Designing a minibinder against a rose ADP-ribosyl cyclase

The target is ADP-ribosyl cyclase/cyclic ADP-ribose hydrolase from Rosa.

Target sequence: MNPPTPPPASRRNYNVFLSFSGEDTPESFIEHLCRALDQKGISTFRGDQLEPGEPTRPSVFKAIEESRCAIVILSSSYANSTRCLDELAKAAECVRMPEGIFPVFYNVDDADVRNLRGYFGEAFSQLEQRFEADTEKIGKWRSLLKRLGNVNGWYPLKSR

Starting binder sequence: NDDREFRELIREFIEIVTEIDKLLEEFERRERRGDDDDEEFRKEIEKILEKWEDKFVDAPIMFIDRRDIIRRR

Computed backbone of the complex, before any changes:
Amino acid sequence: MNPPTPPPASRRNYNVFLSFSGEDTPESFIEHLCRALDQKGISTFRGDQLEPGEPTRPSVFKAIEESRCAIVILSSSYANSTRCLDELAKAAECVRMPEGIFPVFYNVDDADVRNLRGYFGEAFSQLEQRFEADTEKIGKWRSLLKRLGNVNGWYPLKSR
Amino acid sequence: NDDREFRELIREFIEIVTEIDKLLEEFERRERRGDDDDEEFRKEIEKILEKWEDKFVDAPIMFIDRRDIIRRR
Repeated sequence: MNPPTPPPASRRNYNVFLSFSGEDTPESFIEHLCRALDQKGISTFRGDQLEPGEPTRPSVFKAIEESRCAIVILSSSYANSTRCLDELAKAAECVRMPEGIFPVFYNVDDADVRNLRGYFGEAFSQLEQRFEADTEKIGKWRSLLKRLGNVNGWYPLKSR
Repeated sequence: NDDREFRELIREFIEIVTEIDKLLEEFERRERRGDDDDEEFRKEIEKILEKWEDKFVDAPIMFIDRRDIIRRR
């Protein structure tokens, strides 16, 4: 089943949805990426972007529906965030996978993402313990991470 | 207004920001070791920064302090 075709760029507020955990991804990388895109007129919705009086989670999912693609910054904290994993699942419904989802492996190995190993896997295990009763949702997230870990992506490695 | 062309542009931006991030991490690592005076490394940094300045107008302003440090060295 094909995801919905994104709206034309002239009618969209957002071309790129940026999904990341703020706990372990450097704000400088996120800001530099957003500024580079903005310089070309490519509007970006940050998944952590909420203003007082603005809608909350439904507004984020609407932004994903209105985005042409998603950049996903995969980190250990991402694996432990139900917000982030829900954003990933929504993006997988709305854009073509793998072509419309751009994985950035931040301090994680793609093999650890697809196999749930290392610090990434430990972080996901902690989330599994919190979500133990919802095995269907856990299974969906696990399947998506396995698929995403097989997509060619980027490694902005940060030294120790 | 081709979706393929748009996606290639997004890949290009991610690549550039990724390359800058790696470069700055390596510079900081060398600075901690006292190896930041390596002329060949500084020349490599300048080539990469010049490549991106010409390609993307108003290279990320957030790099100005780091870029100044790199270029002085």

All the structures and binding effects described here are predicted by computation, and none is measured.

1. In your opinion, do the binder replacements Phe13→Leu and Asp21→His push predicted affinity up or down? Result: Up. Both sit on the binder's first helix. Leu13 keeps the target's Leu37 and Lys40 but lets go of Ala36 and Ile42. Asp21 touched only the target's Phe29, whereas His21 also meets Pro156 and hydrogen-bonds to Tyr106. A ring that can both pack and bond plausibly suits this aromatic patch, though the two replacements are not separated. This candidate becomes the baseline, the design on which further replacements are made.

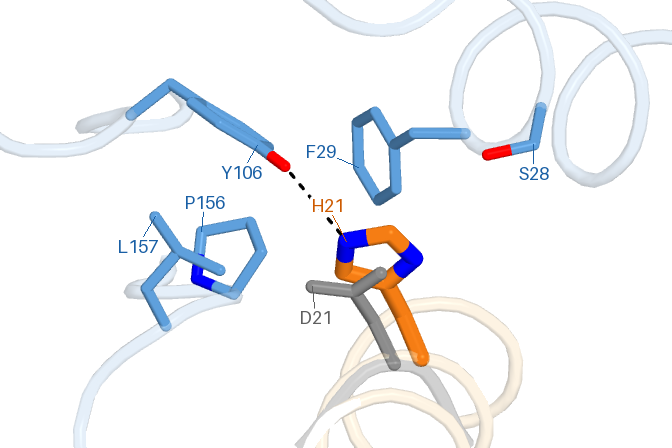
Asp21→His near the target's Phe29, Tyr106 and Pro156, with the old side chain gray, the new one orange and target residues blue. Here and below, any dashes link polar atoms that lie close in one sampled model; a bond that most other predictions lack is treated as absent in the text.

2. What are Arg29→Ala, Phe56→Trp and Asp58→Asn likely to do to binding? Result: Likely nothing, so the baseline stays. Binder position 29 has no lasting hold on the target either way. In a binder loop, Trp56 rests against the target's Lys40 as Phe did, and Asn58 drops a faint contact with Gln39. The larger ring finds no new partner.

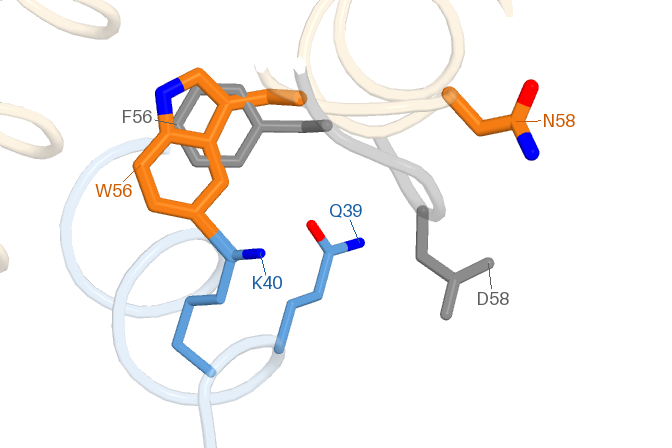
Phe56→Trp and Asp58→Asn beside the target's Gln39 and Lys40.

3. How would you characterise the binding outcome of Asp3→Gln, His21→Phe and Phe63→Gln? Result: Impaired binding is predicted, and the baseline holds. Neutral Gln3 loses the salt bridge to the target's Arg68. Phe21 keeps the histidine's neighbours and adds the target's Pro26, but cannot hydrogen-bond to Tyr106. Binder position 63 makes no stable contact before or after, so either lost polar interaction could be responsible.

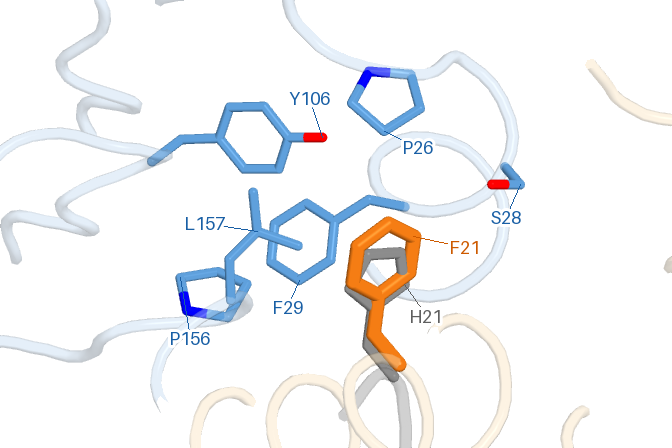
His21→Phe among the target's Pro26, Phe29, Tyr106 and Pro156.

4. Would you expect Leu13→Ala and Phe63→Gln to raise or lower affinity? Result: Neither, the prediction suggests, and neither is kept. Little Ala13 still reaches the target's Leu37 and Lys40, along with Ala36, while Gln63 stays clear. The binder's Glu12 gains a salt bridge to the target's Lys40, as its Leu9 and Ile10 slip off Ile42. Bulk at position 13 seems dispensable.

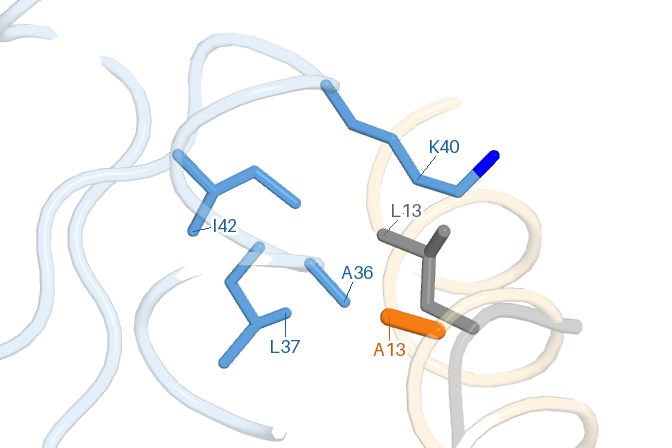
Leu13→Ala facing the target's Ala36, Leu37 and Lys40.

5. What effect are Arg7→Phe, Asp65→Glu and Arg66→Thr likely to have on binding? Result: They likely enhance it, and all three enter the baseline. Phe7 retains the target's Glu99 and Phe102 and adds Cys69 and Gly100, perhaps because a flat, nonpolar ring covers this surface better. On the binder's third helix, Glu65 is a carbon longer than the idle Asp and reaches the target, hydrogen-bonding to His32 and forming a salt bridge with Arg35. Position 66 remains uninvolved. The credit cannot be divided.

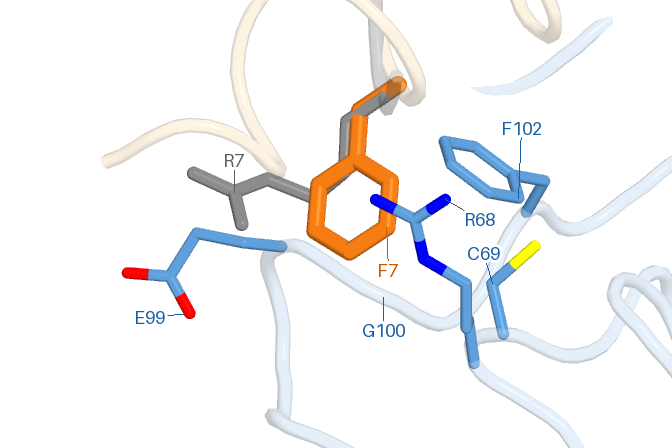
Arg7→Phe beside the target's Cys69, Glu99, Gly100 and Phe102.

6. Which way do you think His21→Tyr and Glu65→Ile move predicted affinity? Result: Down, so both are dropped. Tyr21 lies against the target's Phe29 and Pro156 but loses Tyr106, despite having a hydroxyl to offer. Nonpolar Ile65 gives up both His32 and Arg35 on the target. As with Phe21, a bigger ring apparently fails to reproduce histidine's bond, though the loss at 65 may matter as much.

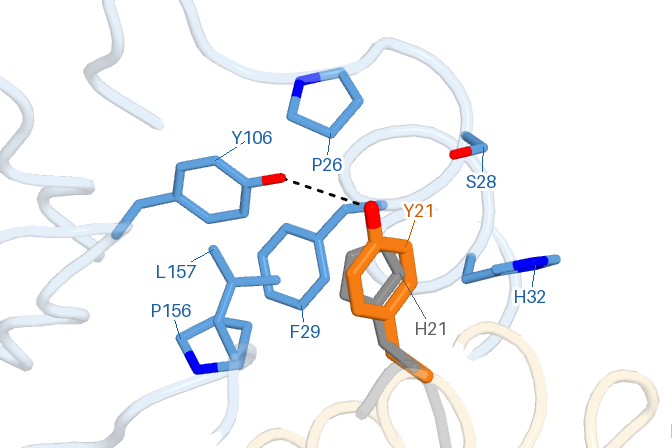
His21→Tyr near the target's Phe29, Tyr106 and Pro156.

7. What are Leu13→Ile and Glu15→Trp likely to do to binding? Result: Likely nothing, and the baseline stands. Ile13 meets the target's Ala36, Leu37 and Lys40, just as leucine does in this baseline. Trp15 still leans on the target's Trp154 but loses glutamate's hydrogen bond. That bond may be worth little, or a new salt bridge from the binder's Asp58 to the target's Lys40 may compensate.

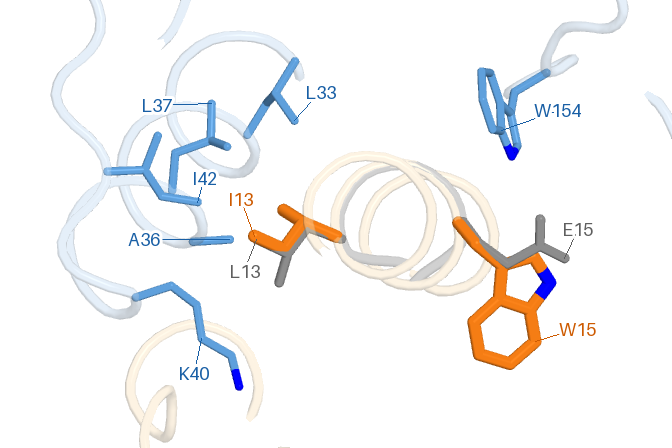
Leu13→Ile and Glu15→Trp with the target's Ala36, Leu37, Lys40 and Trp154.

8. How would you describe binding after Ile14→Asp and Phe56→Lys? Result: Severely impaired in the prediction, and the candidate is discarded. No reliable bound arrangement emerges, so only the old contacts can guide us. Ile14 sat among the target's Ile71, Phe102 and Trp154, a greasy pocket where burying a charge should be costly. Lys56 could also repel the target's Lys40, on which Phe56 rested.

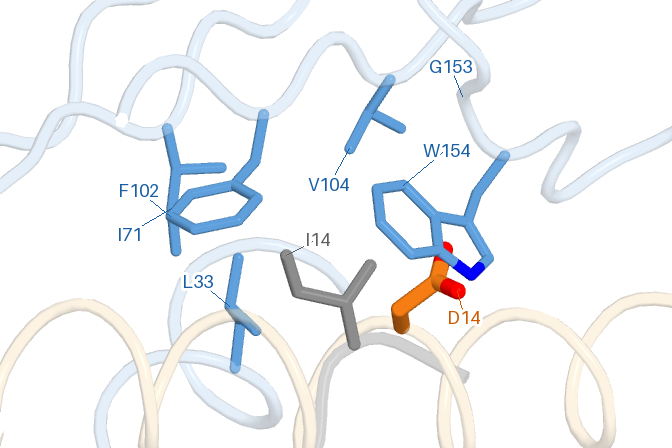
Ile14→Asp, with the designs superimposed, near the target's Ile71, Phe102 and Trp154.

9. Do Asn1→Gln and Ile10→Lys, in your view, push predicted affinity up or down? Result: Down, leaving the baseline in place. The binder's first residue has no settled contact in either form. Ile10 nestled against the target's Ile42, Ile71 and Phe102, but the binder now docks differently, with Lys10 against Glu99 and Phe102. The charged side chain probably cannot settle between the two isoleucines.

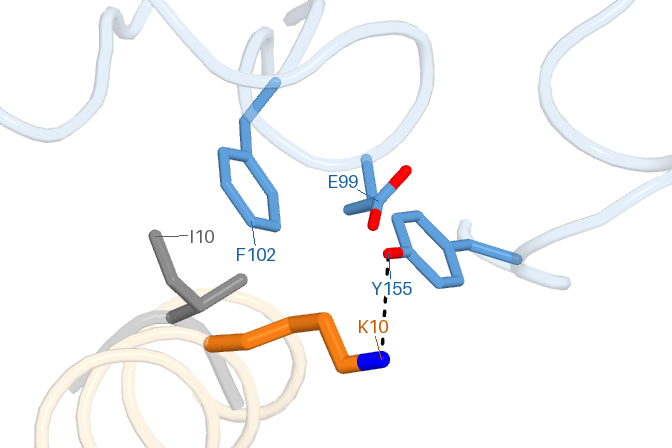
Ile10→Lys, with the designs superimposed, beside the target's Glu99 and Phe102.

10. What is the likely effect of Phe6→Asn and Ile14→Trp on binding? Result: They likely diminish it greatly, and neither is kept. The complex cannot be modelled with confidence. Phe6 covered the target's Asn15, Ile42, Arg68 and Cys69, a patch that small, polar Asn would struggle to span. Trp14 is hydrophobic but may overfill the isoleucine's pocket. Either could be to blame.

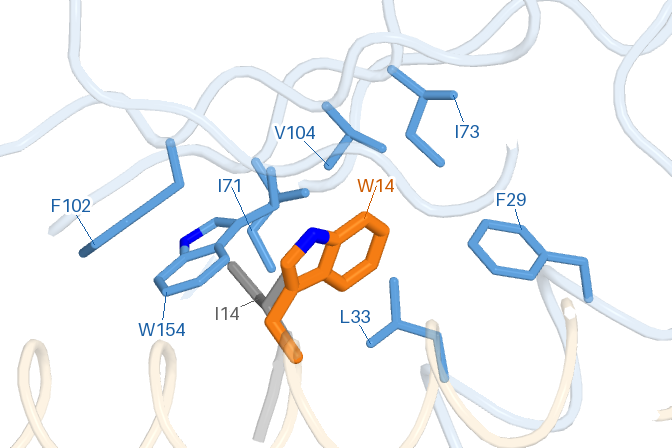
Ile14→Trp among the target's Leu33, Ile71, Phe102 and Trp154.

11. How would you characterise the outcome of Ile14→Gly and Val17→Leu? Result: Heavily impaired binding is predicted, so the baseline stays. Gly14 loses the target's Ile71 and Phe102 and only grazes Trp154, which the binder's Arg11 and Glu15 also stop gripping. Leu17 keeps valine's target partners, Phe29, His32 and Leu33. Glycine is the likelier culprit, since it empties the pocket and tends to loosen helices.

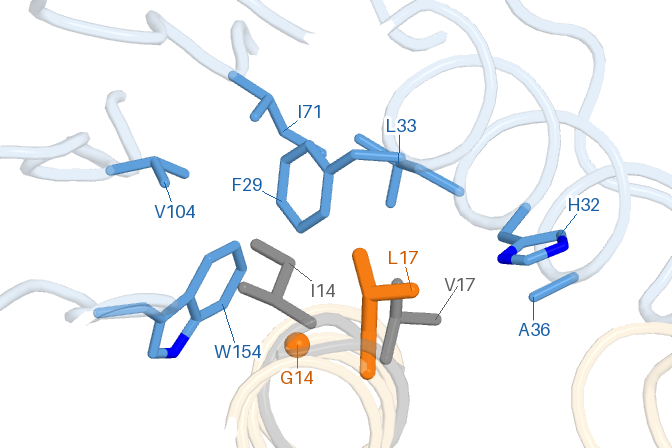
Ile14→Gly and Val17→Leu with the target's Phe29, His32, Leu33, Ile71 and Trp154.

12. Would you expect affinity to rise or fall with Leu13→Phe, Ile14→Leu and Pro60→Gln? Result: It is predicted to fall, and the candidate is set aside. Phe13 trades the target's Lys40 for Leu33, while Leu14 keeps all the isoleucine's partners. In the binder's loop, Gln60 leaves the target's Ala36 and just brushes Gln39. The binder's Val17 and Thr18 both lose the target's Phe29, but the contacts do not reveal which replacement causes this.

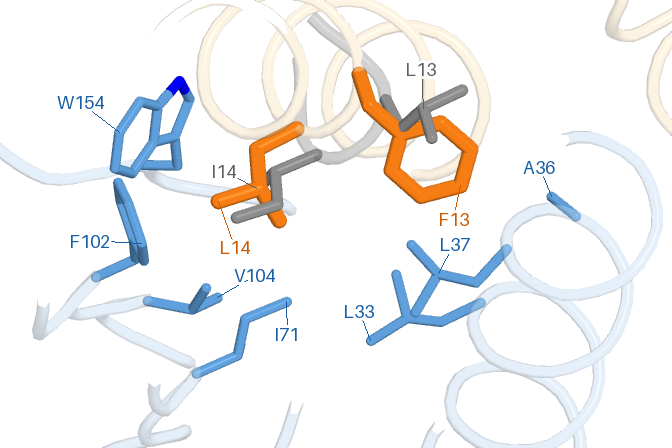
Leu13→Phe and Ile14→Leu facing the target's Leu33, Leu37, Ile71, Phe102 and Trp154.

13. What are Phe6→Leu and Ile10→Gln likely to do to binding? Result: Likely diminish it, so neither goes forward. The binder shifts its seat. Leu6 loses the target's Asn15 and Ile42 and merely skims Arg68 and Cys69. Gln10 abandons the target's Ile42 and Ile71, stays on Phe102 and hydrogen-bonds to the Glu99 backbone. That bond seems poor payment for the lost hydrophobic packing.

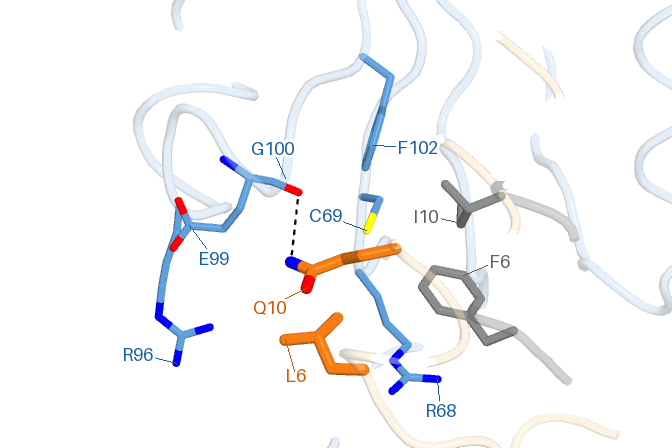
Phe6→Leu and Ile10→Gln, with the designs superimposed, near the target's Arg68, Cys69, Glu99 and Phe102.

14. How would you describe binding with Leu9→Tyr, Arg11→Val and Val17→Leu? Result: Impaired, according to the prediction, and the baseline holds. Tyr9 adds the target's Lys40 to Ile42, and Val11 keeps Phe102 and Trp154. Leu17 stays on the target's Leu33 but swaps Phe29 and His32 for Ala36, and the binder's Glu15 loses its bond to Trp154. Both candidates carrying Leu17 fare worse, hinting that valine fits better, though neither isolates it.

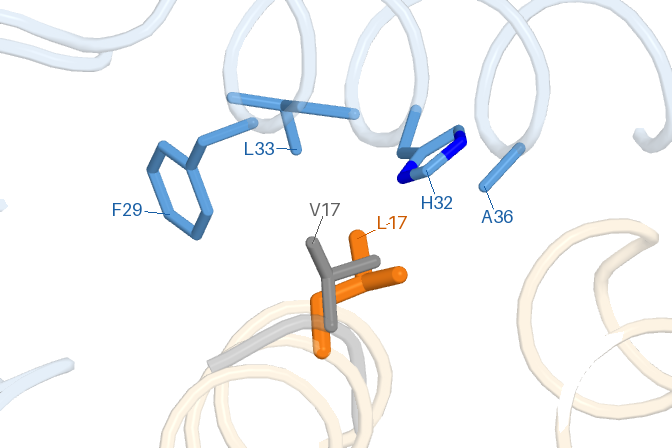
Val17→Leu among the target's Phe29, His32, Leu33 and Ala36.

15. What is your opinion: do Arg11→Gln, Leu13→Tyr and Glu15→Lys send predicted affinity up or down? Result: Neither direction, it seems, so nothing is carried forward. Gln11 preserves contact with the target's Phe102 and Trp154, and Tyr13 with Ala36, Leu37 and Lys40. Lys15 forfeits the hydrogen bond to the target's Trp154 and hardly reaches it. Neither that bond nor the charge at 11 appears essential.

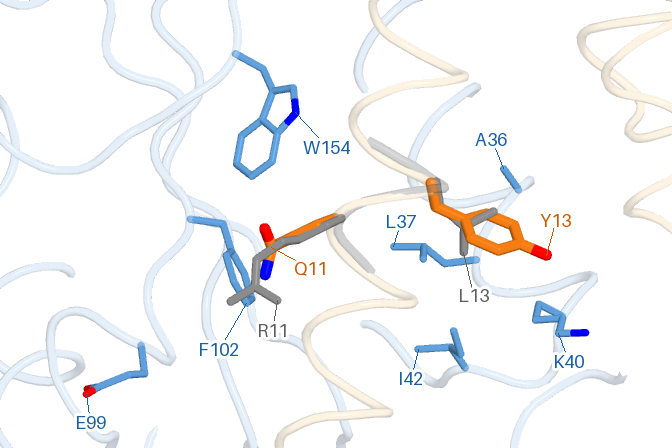
Arg11→Gln and Leu13→Tyr with the target's Leu37, Lys40, Phe102 and Trp154.

16. What are Leu13→Phe and Asp58→Gly likely to mean for binding? Result: Likely nothing, and the baseline is retained. Phe13 adds the target's Ile42 to leucine's partners, while Gly58 sheds only glancing contacts with Gln39 and Lys40. Since restoring the original phenylalanine appears to cost nothing, the first candidate's gain more probably came from His21.

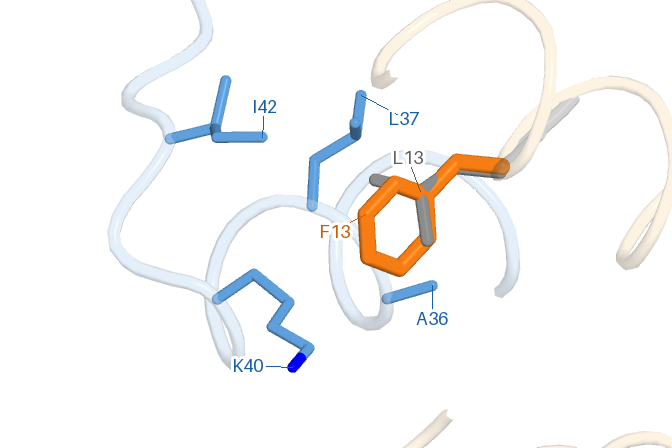
Leu13→Phe facing the target's Ala36, Leu37, Lys40 and Ile42.

17. How would you characterise the binding outcome of Asp2→His and Ile10→Asn? Result: Greatly impaired binding is predicted, and both are dropped. His2, like the aspartate, scarcely reaches the target's Arg68. Asn10 leaves the target's Ile42 and Ile71, keeps Phe102 and bonds to the Glu99 backbone as the binder reorients. With Lys and Gln also accompanying a shifted binder, position 10 seems to need a hydrophobic anchor.

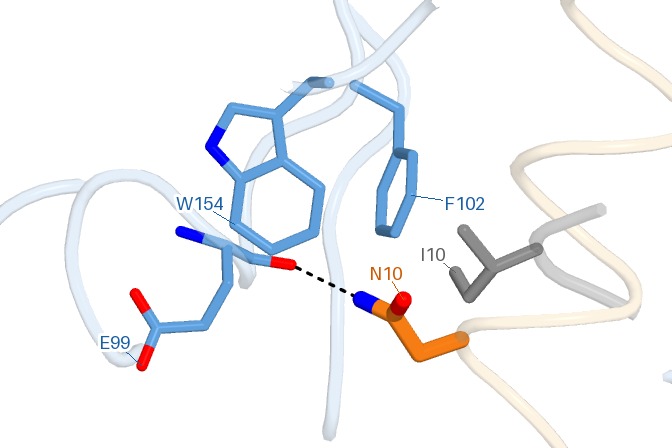
Ile10→Asn, with the designs superimposed, near the target's Glu99, Phe102 and Trp154.

18. Do you think Ile14→Leu and Lys22→Arg push predicted affinity up or down? Result: Up, and both join the baseline. Leu14 fills the same target pocket and also reaches Leu33. Arg22 keeps lysine's backbone-to-backbone hydrogen bond with the target's Pro156 and its packing along Pro156, Leu157 and Lys158, then adds Ser159 and a bond to the Tyr155 backbone. Arginine's extra reach and hydrogen-bond donors may suit this loop. Leu14 also appeared in a poorer candidate, which points toward Arg22, although neither is tested alone.

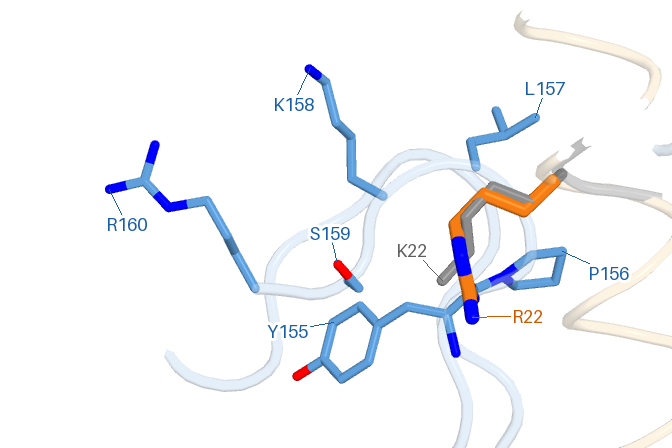
Lys22→Arg alongside the target's loop from Tyr155 to Arg160.

This last candidate is the best overall and is predicted to bind far better than the starting design. It carries Arg7→Phe, Phe13→Leu, Ile14→Leu, Asp21→His, Lys22→Arg, Asp65→Glu and Arg66→Thr.

Final binder sequence: NDDREFFELIRELLEIVTEIHRLLEEFERRERRGDDDDEEFRKEIEKILEKWEDKFVDAPIMFIETRDIIRRR

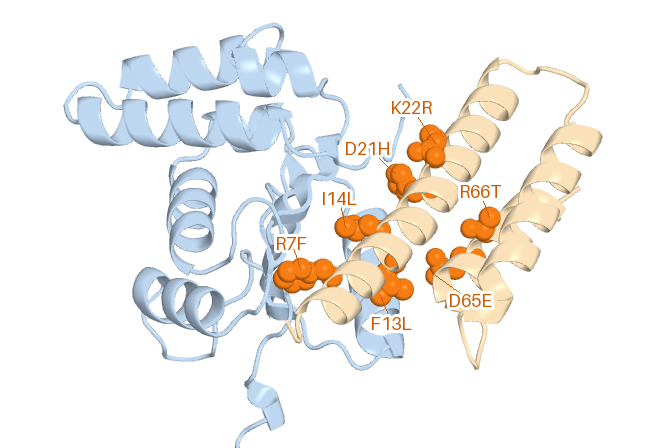
The whole final complex, with the target pale blue, the binder pale orange and side chains that differ from the start as orange spheres.

The predictions favor a binder whose first helix lays a hydrophobic stripe along this target. Binder positions 10 and 14 appear central, each needing a medium aliphatic side chain against the target's Ile71 and Phe102. Phenylalanines at 6 and 7 cover the surface around the target's Cys69, and valine at 17 meets Phe29 and Leu33.

Around that stripe, the favored designs place well-aimed polar groups: His21 for the target's Tyr106, Arg22 for the backbone of Tyr155, Glu65 for His32 and Asp3 for Arg68. Binder position 13 accepts anything tried from alanine to tyrosine, and 15 and 58 also seem forgiving. The predictions argue against polar or charged residues at 10, aspartate, glycine or tryptophan at 14, a smaller side chain at 6, and rings at 21 that give up the hydrogen bond.